Engineer: The target is thiazole synthase from Alphaproteobacteria, possibly just one domain: MTQDPGKGVMINGEHRRVAEGTSIAQMIADIGLDPAKVAVERNLEIVPRSTFGEVMVEDGDEFEIVHFVGGG

The starting antibody Fv, numbered sequentially along each chain, is: VH: EVQLVQSGAEVKKPGSSVKVSCKASGYTSTKFNMNWVRQAPGQGLEWMGEIRAYKDEEFYAQKFQGRVTITADKSTSTAYMELSSLRSEDTAVYYCARKDHERKALGAGDYWGQGTTVTVSS VL: DIQMTQSPSSLSASVGDRVTITCRISENNDYIVAWYQQKPGKAPKLLIYANVLLEDGVPSRFSGSGSGTDFTLTISSLQPEDFATYYCQHVTYYPRTFGQGTKLEIK

Predicted complex (target, then binder):
Amino acid sequence: MTQDPGKGVMINGEHRRVAEGTSIAQMIADIGLDPAKVAVERNLEIVPRSTFGEVMVEDGDEFEIVHFVGGG
Amino acid sequence: EVQLVQSGAEVKKPGSSVKVSCKASGYTSTKFNMNWVRQAPGQGLEWMGEIRAYKDEEFYAQKFQGRVTITADKSTSTAYMELSSLRSEDTAVYYCARKDHERKALGAGDYWGQGTTVTVSS
Amino acid sequence: DIQMTQSPSSLSASVGDRVTITCRISENNDYIVAWYQQKPGKAPKLLIYANVLLEDGVPSRFSGSGSGTDFTLTISSLQPEDFATYYCQHVTYYPRTFGQGTKLEIK
């Protein structure tokens, strides 16, 4: 494997590369979603919205991200 | 295809313990959260605790802290809930509920066992 | 433990009615809520997850809404099979408490 400078993660079942030092809030924005309008599950645990800016993406993380339809 | 099958009904005396099992069938993932929920006759659902089997972490409702132990055996896809120092008010149906890693239920239980009736009486 | 206040505790309605059940949590917008249906003698069945998303196989007359502190389950046109008890559950923090339930009865 060649070394990549970022983190390898799964987002909604798809592999993605995320830059080193990326918060969950930044990751959500990078994929074109509004952090205020999504629910995030990381490794089978709900991430409280208030922590999106503090929780950093780690190598091997598995995310399920869904958009609030009613919040839309 | 996933089914959660729980152990059979139990009649217990006050002060004893009960251990209920919950076995998943038709299932191959080792990444799961298993919840235990009880329901006393005519009452609502009461969350007891959860095991995150992938991380070997357990969480308990304060009401049951010190009396409940939740464990899992990943090799047999079986979870267990043991409640000690039983009292008559522990008479209830006990359910296991599981979120599978491959399901998009976002922290919700999308598979439920059939329930195990535990009766505590003198 | 965080408490969820579910209302009403019981409700009588007719087939074809629109019904709304409400669940309230504290003044924090971190909460993600699931809704369950339970018929007598049966395990609960997941209806709605992530506040608004319909579980596979659940009829489209069921919908969820809300964020922040107030969450609702709506049945747009009540059917005979919908008479049951309904529960909300928050799933963001531990403990993952349930609301007290709403028993929906035929009028």

Analyst: Every structure and binding outcome here is computed rather than measured.

Engineer: Might isoleucine in place of heavy-chain Lys31, with serine and phenylalanine in place of light-chain Asn51 and Leu53, be expected to weaken binding?

Analyst: Yes, much poorer binding is expected. The original residues contact target Glu62, Phe68 and Val66 respectively, the lysine through a salt bridge. The variant has no reliable pose, so the starting design remains the working design.

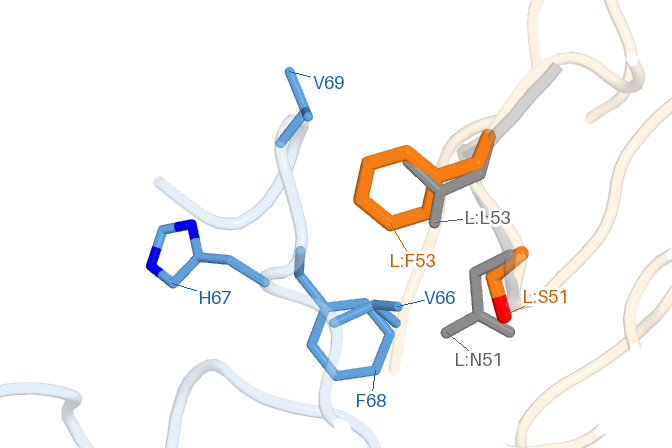
Light-chain Ser51 and Phe53 overlaid on the earlier pose near target Val66 and Phe68, with old side chains gray, new orange and target residues blue. Only one of the repeated predictions is pictured each time, with dashes for its possible hydrogen bonds; the discussion ignores those that don't recur across predictions.

Engineer: With serine in place of heavy-chain Gly107 and leucine in place of light-chain Tyr93, is binding less or more avid?

Analyst: Less avid, by prediction. The glycine's backbone hydrogen-bonds to target Glu41 and the tyrosine rests on target Pro48. Without a dependable pose, what replaces those contacts is unclear.

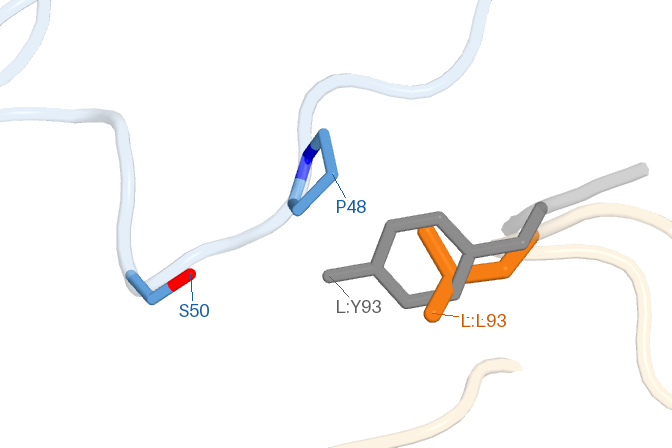
Leucine replacing light-chain Tyr93, near target Pro48.

Engineer: Is valine in place of heavy-chain His101, with leucine and histidine in place of light-chain Ile32 and Tyr94, likely to make it stickier?

Analyst: Yes, likely stickier, and this becomes the working design. Valine keeps contact with target Leu44 and Glu62, giving up a hydrogen bond. Leucine extends from target Ala39 to Ile46 and Phe68, perhaps filling that hydrophobic patch better. Neither residue at light-chain 94 makes steady contact.

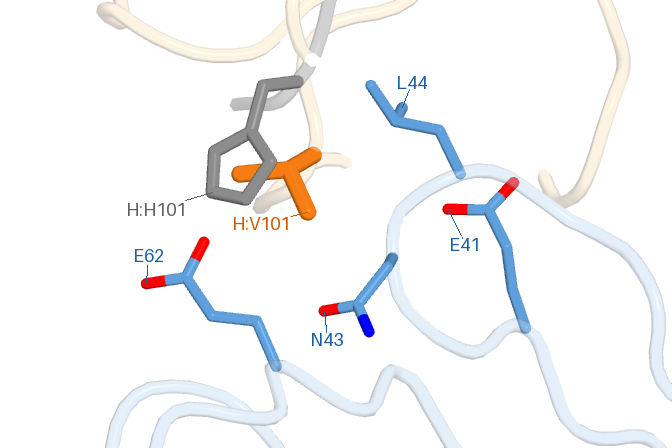
Valine replacing heavy-chain His101, near target Leu44 and Glu62.

Engineer: Would you call valine in place of heavy-chain Lys31, with asparagine and histidine in place of light-chain Asp30 and Tyr49, stronger or weaker?

Analyst: Much weaker, as modelled, with no trustworthy pose. The changes remove the charges that pair Lys31 with target Glu62 and Asp30 with target Arg49, which may explain it.

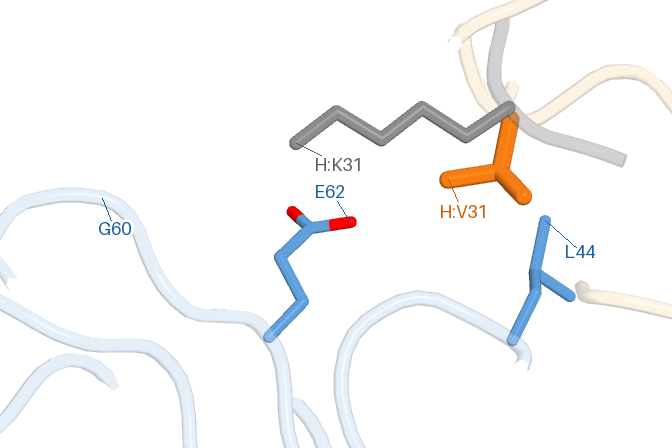
Valine replacing heavy-chain Lys31, overlaid on the earlier pose near target Glu62.

Engineer: I'm deciding whether to order histidine back in place of heavy-chain Val101. Better or worse?

Analyst: Worse; predicted binding drops. Histidine touches target Leu44 but loses Glu62. This isolated reversal supports valine's part in the earlier gain, suggesting that a compact hydrophobic side chain fits better.

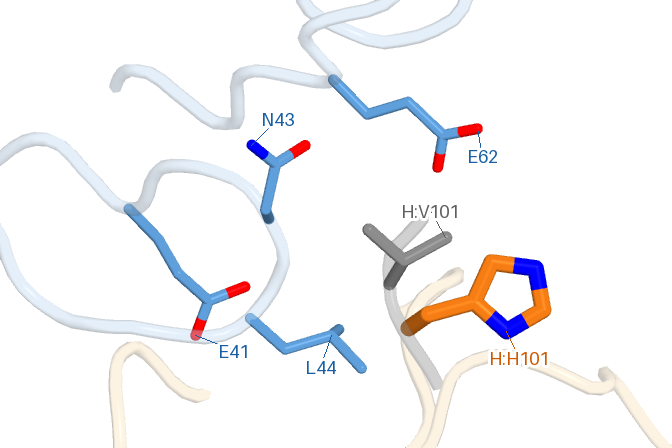
Histidine replacing heavy-chain Val101, near target Leu44 and Glu62.

Engineer: Might aspartate in place of heavy-chain Glu102 and glycine in place of light-chain Asp30 bind more poorly?

Analyst: Yes, far poorer binding is expected, and the pose is uncertain. Glu102 only grazes target Glu64, so I suspect the loss of Asp30's salt bridge to target Arg49 and hydrogen bond to target Ser50.

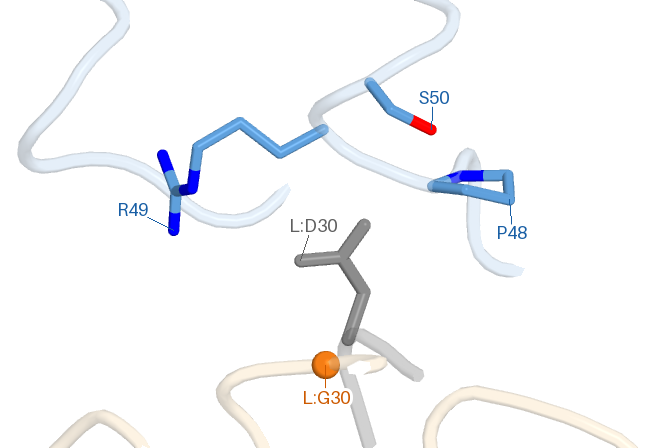
Glycine replacing light-chain Asp30, near target Arg49 and Ser50.

Engineer: Do tyrosine and asparagine in place of heavy-chain Arg52 and Tyr54, plus tryptophan in place of light-chain Tyr93, bind less or more avidly?

Analyst: Less avidly, as computed. Tyr52 still touches target Glu45 but cannot form arginine's salt bridge, and Trp93 retains target Pro48. Asn54 loses the ring's packing against target Asn43 and Leu44, a plausible cost.

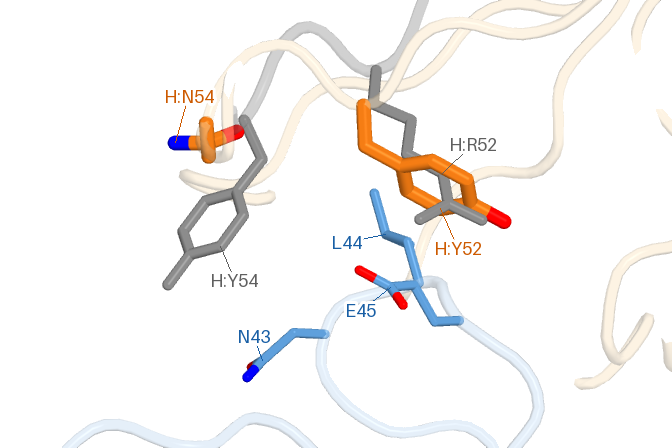
Tyrosine and asparagine replacing heavy-chain Arg52 and Tyr54, near target Asn43, Leu44 and Glu45.

Engineer: Is asparagine in place of heavy-chain Arg52, alone, likely to be stickier?

Analyst: Yes, likely stickier, so it joins the working design. It trades the salt bridge with target Glu45 for a hydrogen bond to target Asn43's backbone and contact with Leu44. Heavy-chain Tyr54 gains target Gly60 and Glu62, so the shorter side chain may let the loop settle closer.

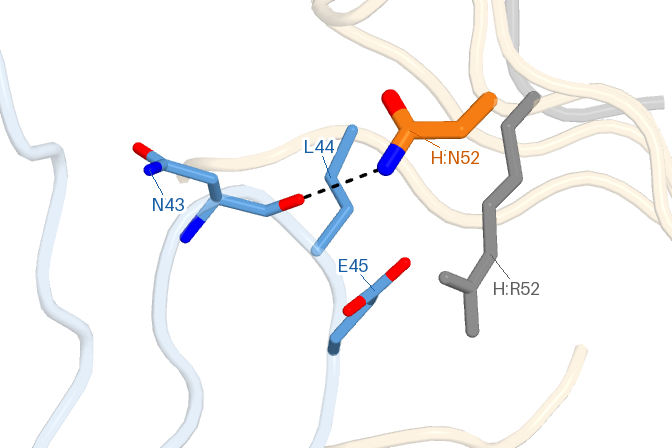
Asparagine replacing heavy-chain Arg52, near target Asn43, Leu44 and Glu45.

Engineer: Would valine in place of heavy-chain Asn33 be stronger or weaker?

Analyst: Weaker, by prediction. Both touch target Leu44, but heavy-chain Asn52 now loses that residue and heavy-chain Leu106 loses target Val40. The branched side chain may unsettle the surrounding fit.

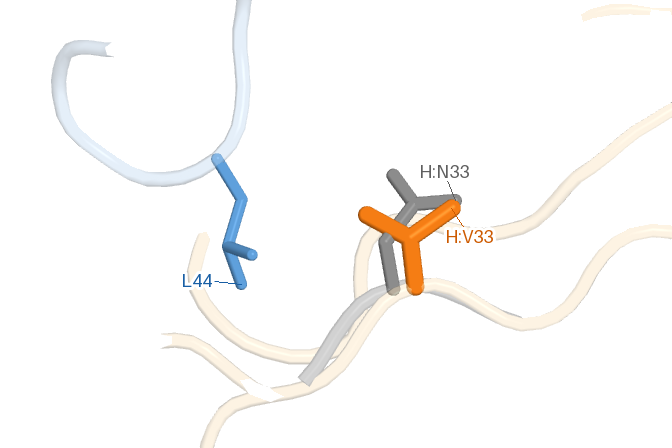
Valine replacing heavy-chain Asn33, near target Leu44.

Engineer: Suppose I order tyrosine in place of heavy-chain Phe59, with valine and arginine in place of light-chain Leu32 and Tyr49. Better or worse?

Analyst: Much worse in the model, although Arg49 gains a salt bridge with target Glu64. Either ring at heavy-chain 59 only brushes target Glu45. Valine keeps target Ile46 but loses Ala39 and Phe68, so it may be too short.

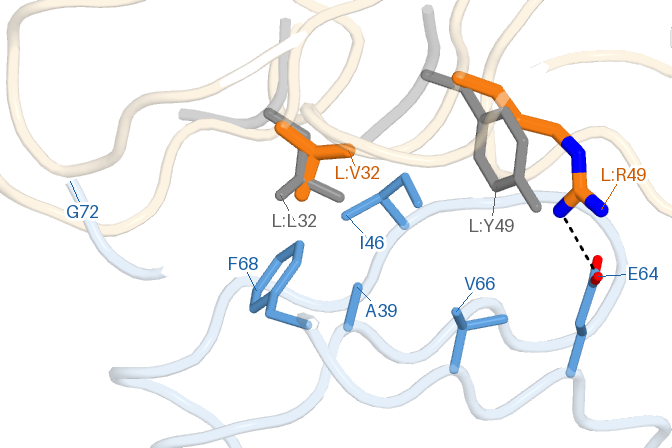
Valine and arginine replacing light-chain Leu32 and Tyr49, near target Ala39, Ile46, Glu64 and Phe68.

Engineer: Might phenylalanine in place of heavy-chain Tyr54 and tryptophan in place of light-chain Leu53 bind more poorly?

Analyst: No; it is expected to bind better, and both enter the working design. Phenylalanine gives up a hydrogen bond to target Gly60 but adds Leu44 to Asn43 and Glu62. Tryptophan keeps target Val66 and exchanges Phe68 for His67, hydrogen-bonding to its backbone. Either change could be responsible.

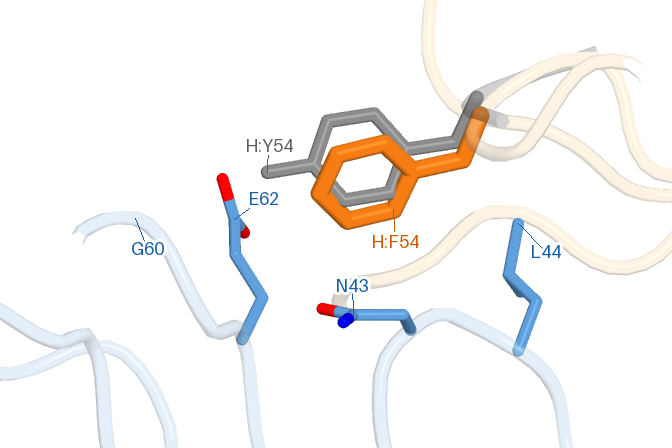
Phenylalanine replacing heavy-chain Tyr54, near target Asn43, Leu44 and Glu62.

Engineer: Do valine in place of heavy-chain Phe32 and methionine in place of light-chain Tyr93 bind less or more avidly?

Analyst: Far less avidly, as computed. Methionine hardly reaches target Pro48, where a flat ring probably sits better. Heavy-chain 32 skims target Leu44 either way, so the contacts don't explain the size of the drop.

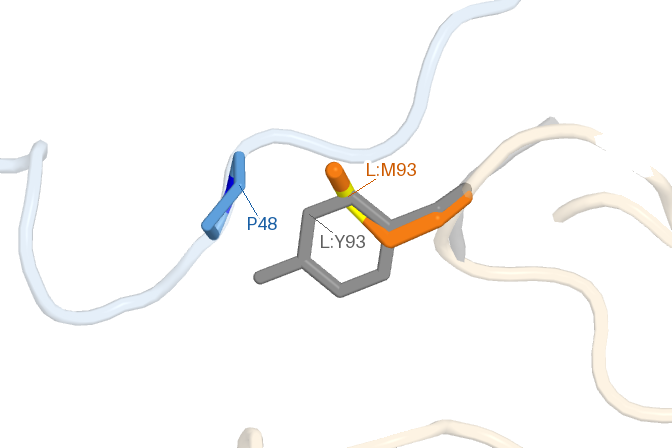
Methionine replacing light-chain Tyr93, near target Pro48.

Engineer: Are aspartate and lysine in place of light-chain Tyr49 and Arg96 likely to be stickier?

Analyst: No, likely far less sticky. Only faint contacts with target Val66 and Leu44 disappear at these positions, too little to explain it. The residues may instead support neighboring loops.

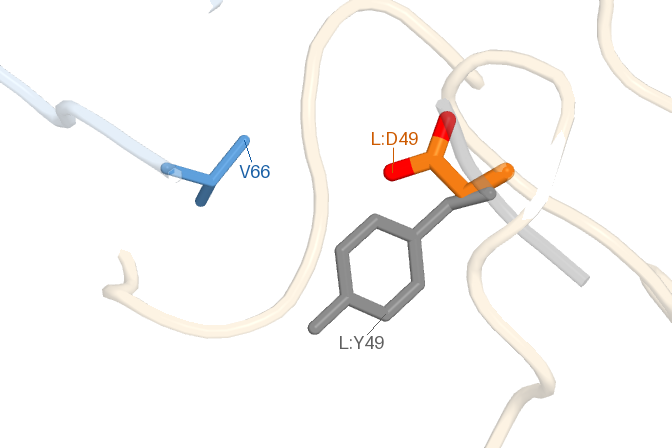
Aspartate replacing light-chain Tyr49, near target Val66.

Engineer: Would phenylalanine in place of both light-chain Leu32 and Tyr93 be stronger or weaker?

Analyst: Much weaker, as modelled. Phe32 keeps leucine's contacts and adds target Arg49, while Phe93 stays on target Pro48. Heavy-chain Phe54 loses target Leu44, hinting at a shifted fit, but the contacts give no clear cause.

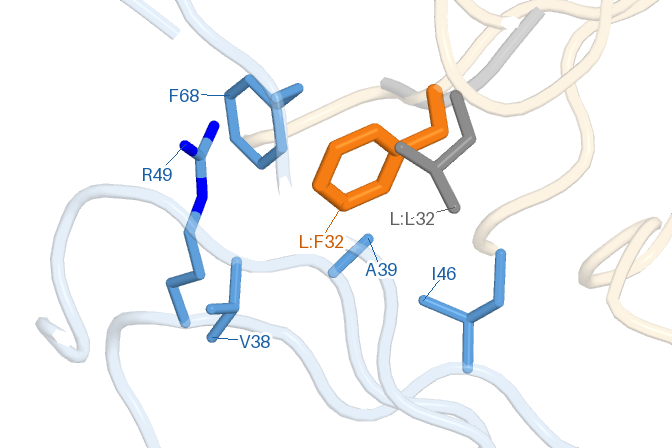
Phenylalanine replacing light-chain Leu32, near target Ala39, Ile46, Arg49 and Phe68.

Engineer: What if I order leucine in place of heavy-chain Asn33 and serine in place of light-chain Leu32?

Analyst: Predicted binding drops. Leu33 adds target Glu45 to Leu44, but serine retains only target Ile46. A small polar side chain probably leaves the Ala39 and Phe68 patch underfilled.

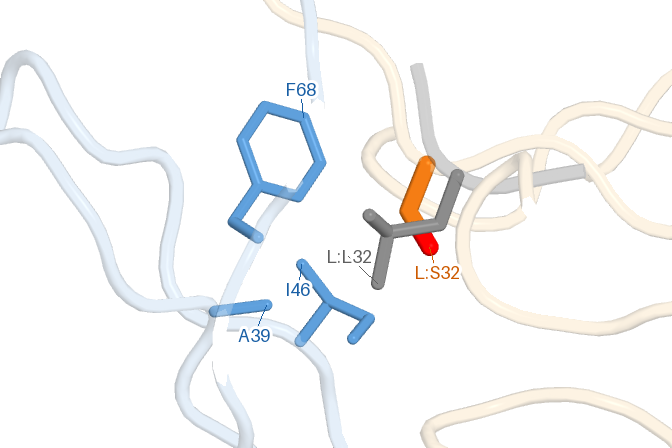
Serine replacing light-chain Leu32, near target Ala39, Ile46 and Phe68.

Engineer: Might leucine and isoleucine in place of heavy-chain Phe32 and Phe54 bind more poorly?

Analyst: Yes, much poorer binding is expected. Leu32 loses a marginal touch on target Leu44. Ile54 keeps Leu44 but misses target Asn43 and Glu62, suggesting that a ring's breadth matters.

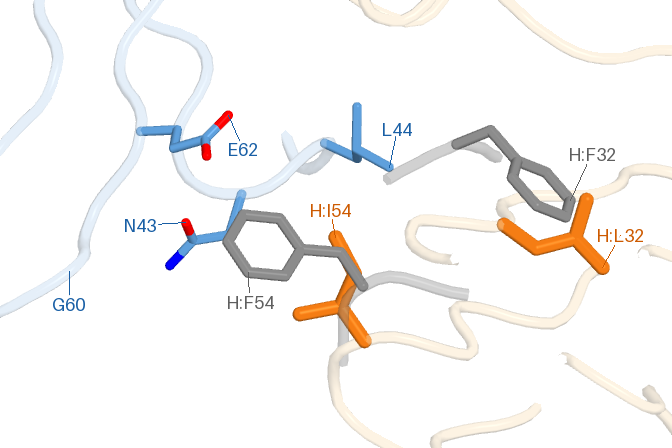
Leucine and isoleucine replacing heavy-chain Phe32 and Phe54, near target Asn43, Leu44 and Glu62.

Engineer: And methionine and serine in place of those same phenylalanines, respectively: less or more avid?

Analyst: Far less avid, by prediction. Met32 still skims target Leu44, but Ser54 has no steady contact, and heavy-chain Lys55 loses its salt bridge with target Glu45. The ring at 54 may anchor this loop, though position 32 could also contribute.

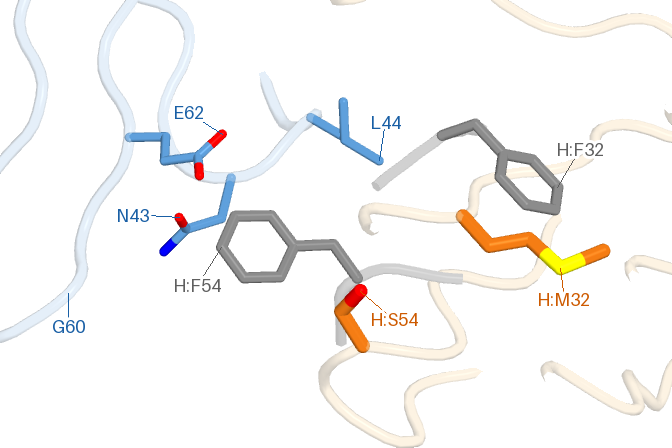
Methionine and serine replacing heavy-chain Phe32 and Phe54, near target Asn43, Leu44 and Glu62.

Engineer: Are proline and leucine in place of heavy-chain Asp100 and Gly107 likely to be stickier?

Analyst: No, likely less sticky. Position 100 just brushes target Leu44 either way. Leu107 keeps the backbone hydrogen bond to target Glu41 and adds packing there and at Leu44 through Ile46, but heavy-chain Leu106 loses target Val40 and Ile46. Added bulk or a stiffer loop may displace it.

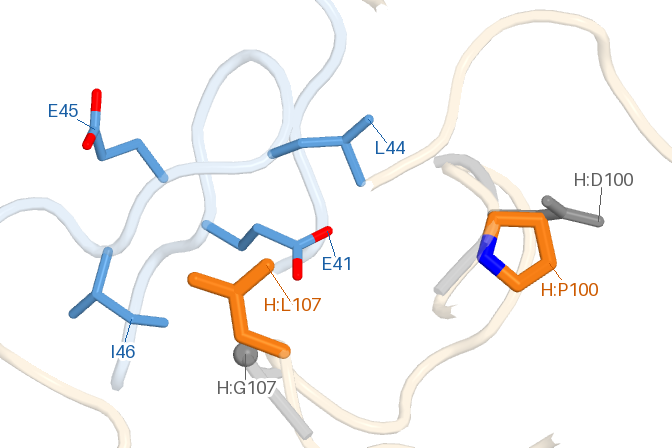
Proline and leucine replacing heavy-chain Asp100 and Gly107, near target Glu41, Leu44 and Ile46.

Engineer: Which design comes out best overall?

Analyst: The working design, with heavy-chain Asn52, Phe54 and Val101 and light-chain Leu32, Trp53 and His94. It has a confidently modelled interface and is predicted to bind far better than the start: VH: EVQLVQSGAEVKKPGSSVKVSCKASGYTSTKFNMNWVRQAPGQGLEWMGEINAFKDEEFYAQKFQGRVTITADKSTSTAYMELSSLRSEDTAVYYCARKDVERKALGAGDYWGQGTTVTVSS VL: DIQMTQSPSSLSASVGDRVTITCRISENNDYLVAWYQQKPGKAPKLLIYANVWLEDGVPSRFSGSGSGTDFTLTISSLQPEDFATYYCQHVTYHPRTFGQGTKLEIK

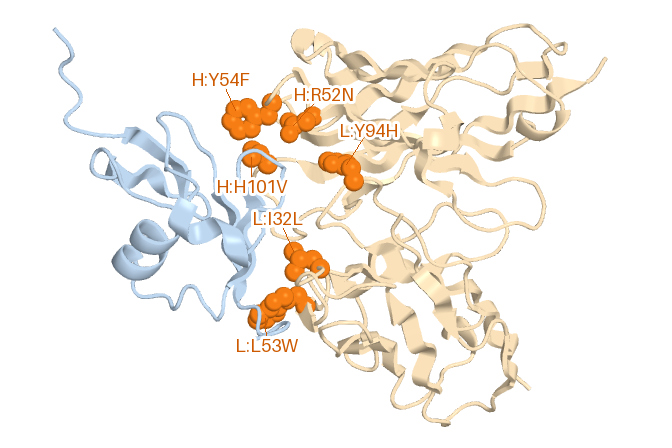
The final complex, target pale blue and binder pale orange, with changed side chains as orange spheres.

Engineer: What does this target want from a binder?

Analyst: The predictions favor close-fitting hydrophobic side chains with polar anchors. Around target Asn43, Leu44 and Glu62, that means an aromatic ring at heavy-chain 54, compact valine at 101 and asparagines at 33 and 52. Heavy-chain Leu106 covers target Ala39 through Glu41, Ile46, Glu64 and Val66, with glycine beside it. Heavy-chain Lys31, Lys55 and Lys99 pair with target Glu62, Glu45 and Glu41.

On the light chain, they favor medium-sized Leu32 against target Ala39, Ile46 and Phe68, Trp53 against Val66 and His67, and Tyr93 against Pro48.

They disfavor shrinking or enlarging light-chain Leu32, removing the ring at heavy-chain 54, and replacing heavy-chain Lys31 or Phe32 or light-chain Asp30 or Tyr49, although all of that evidence comes from combined changes. An extra contact or salt bridge does not by itself mean better predicted binding.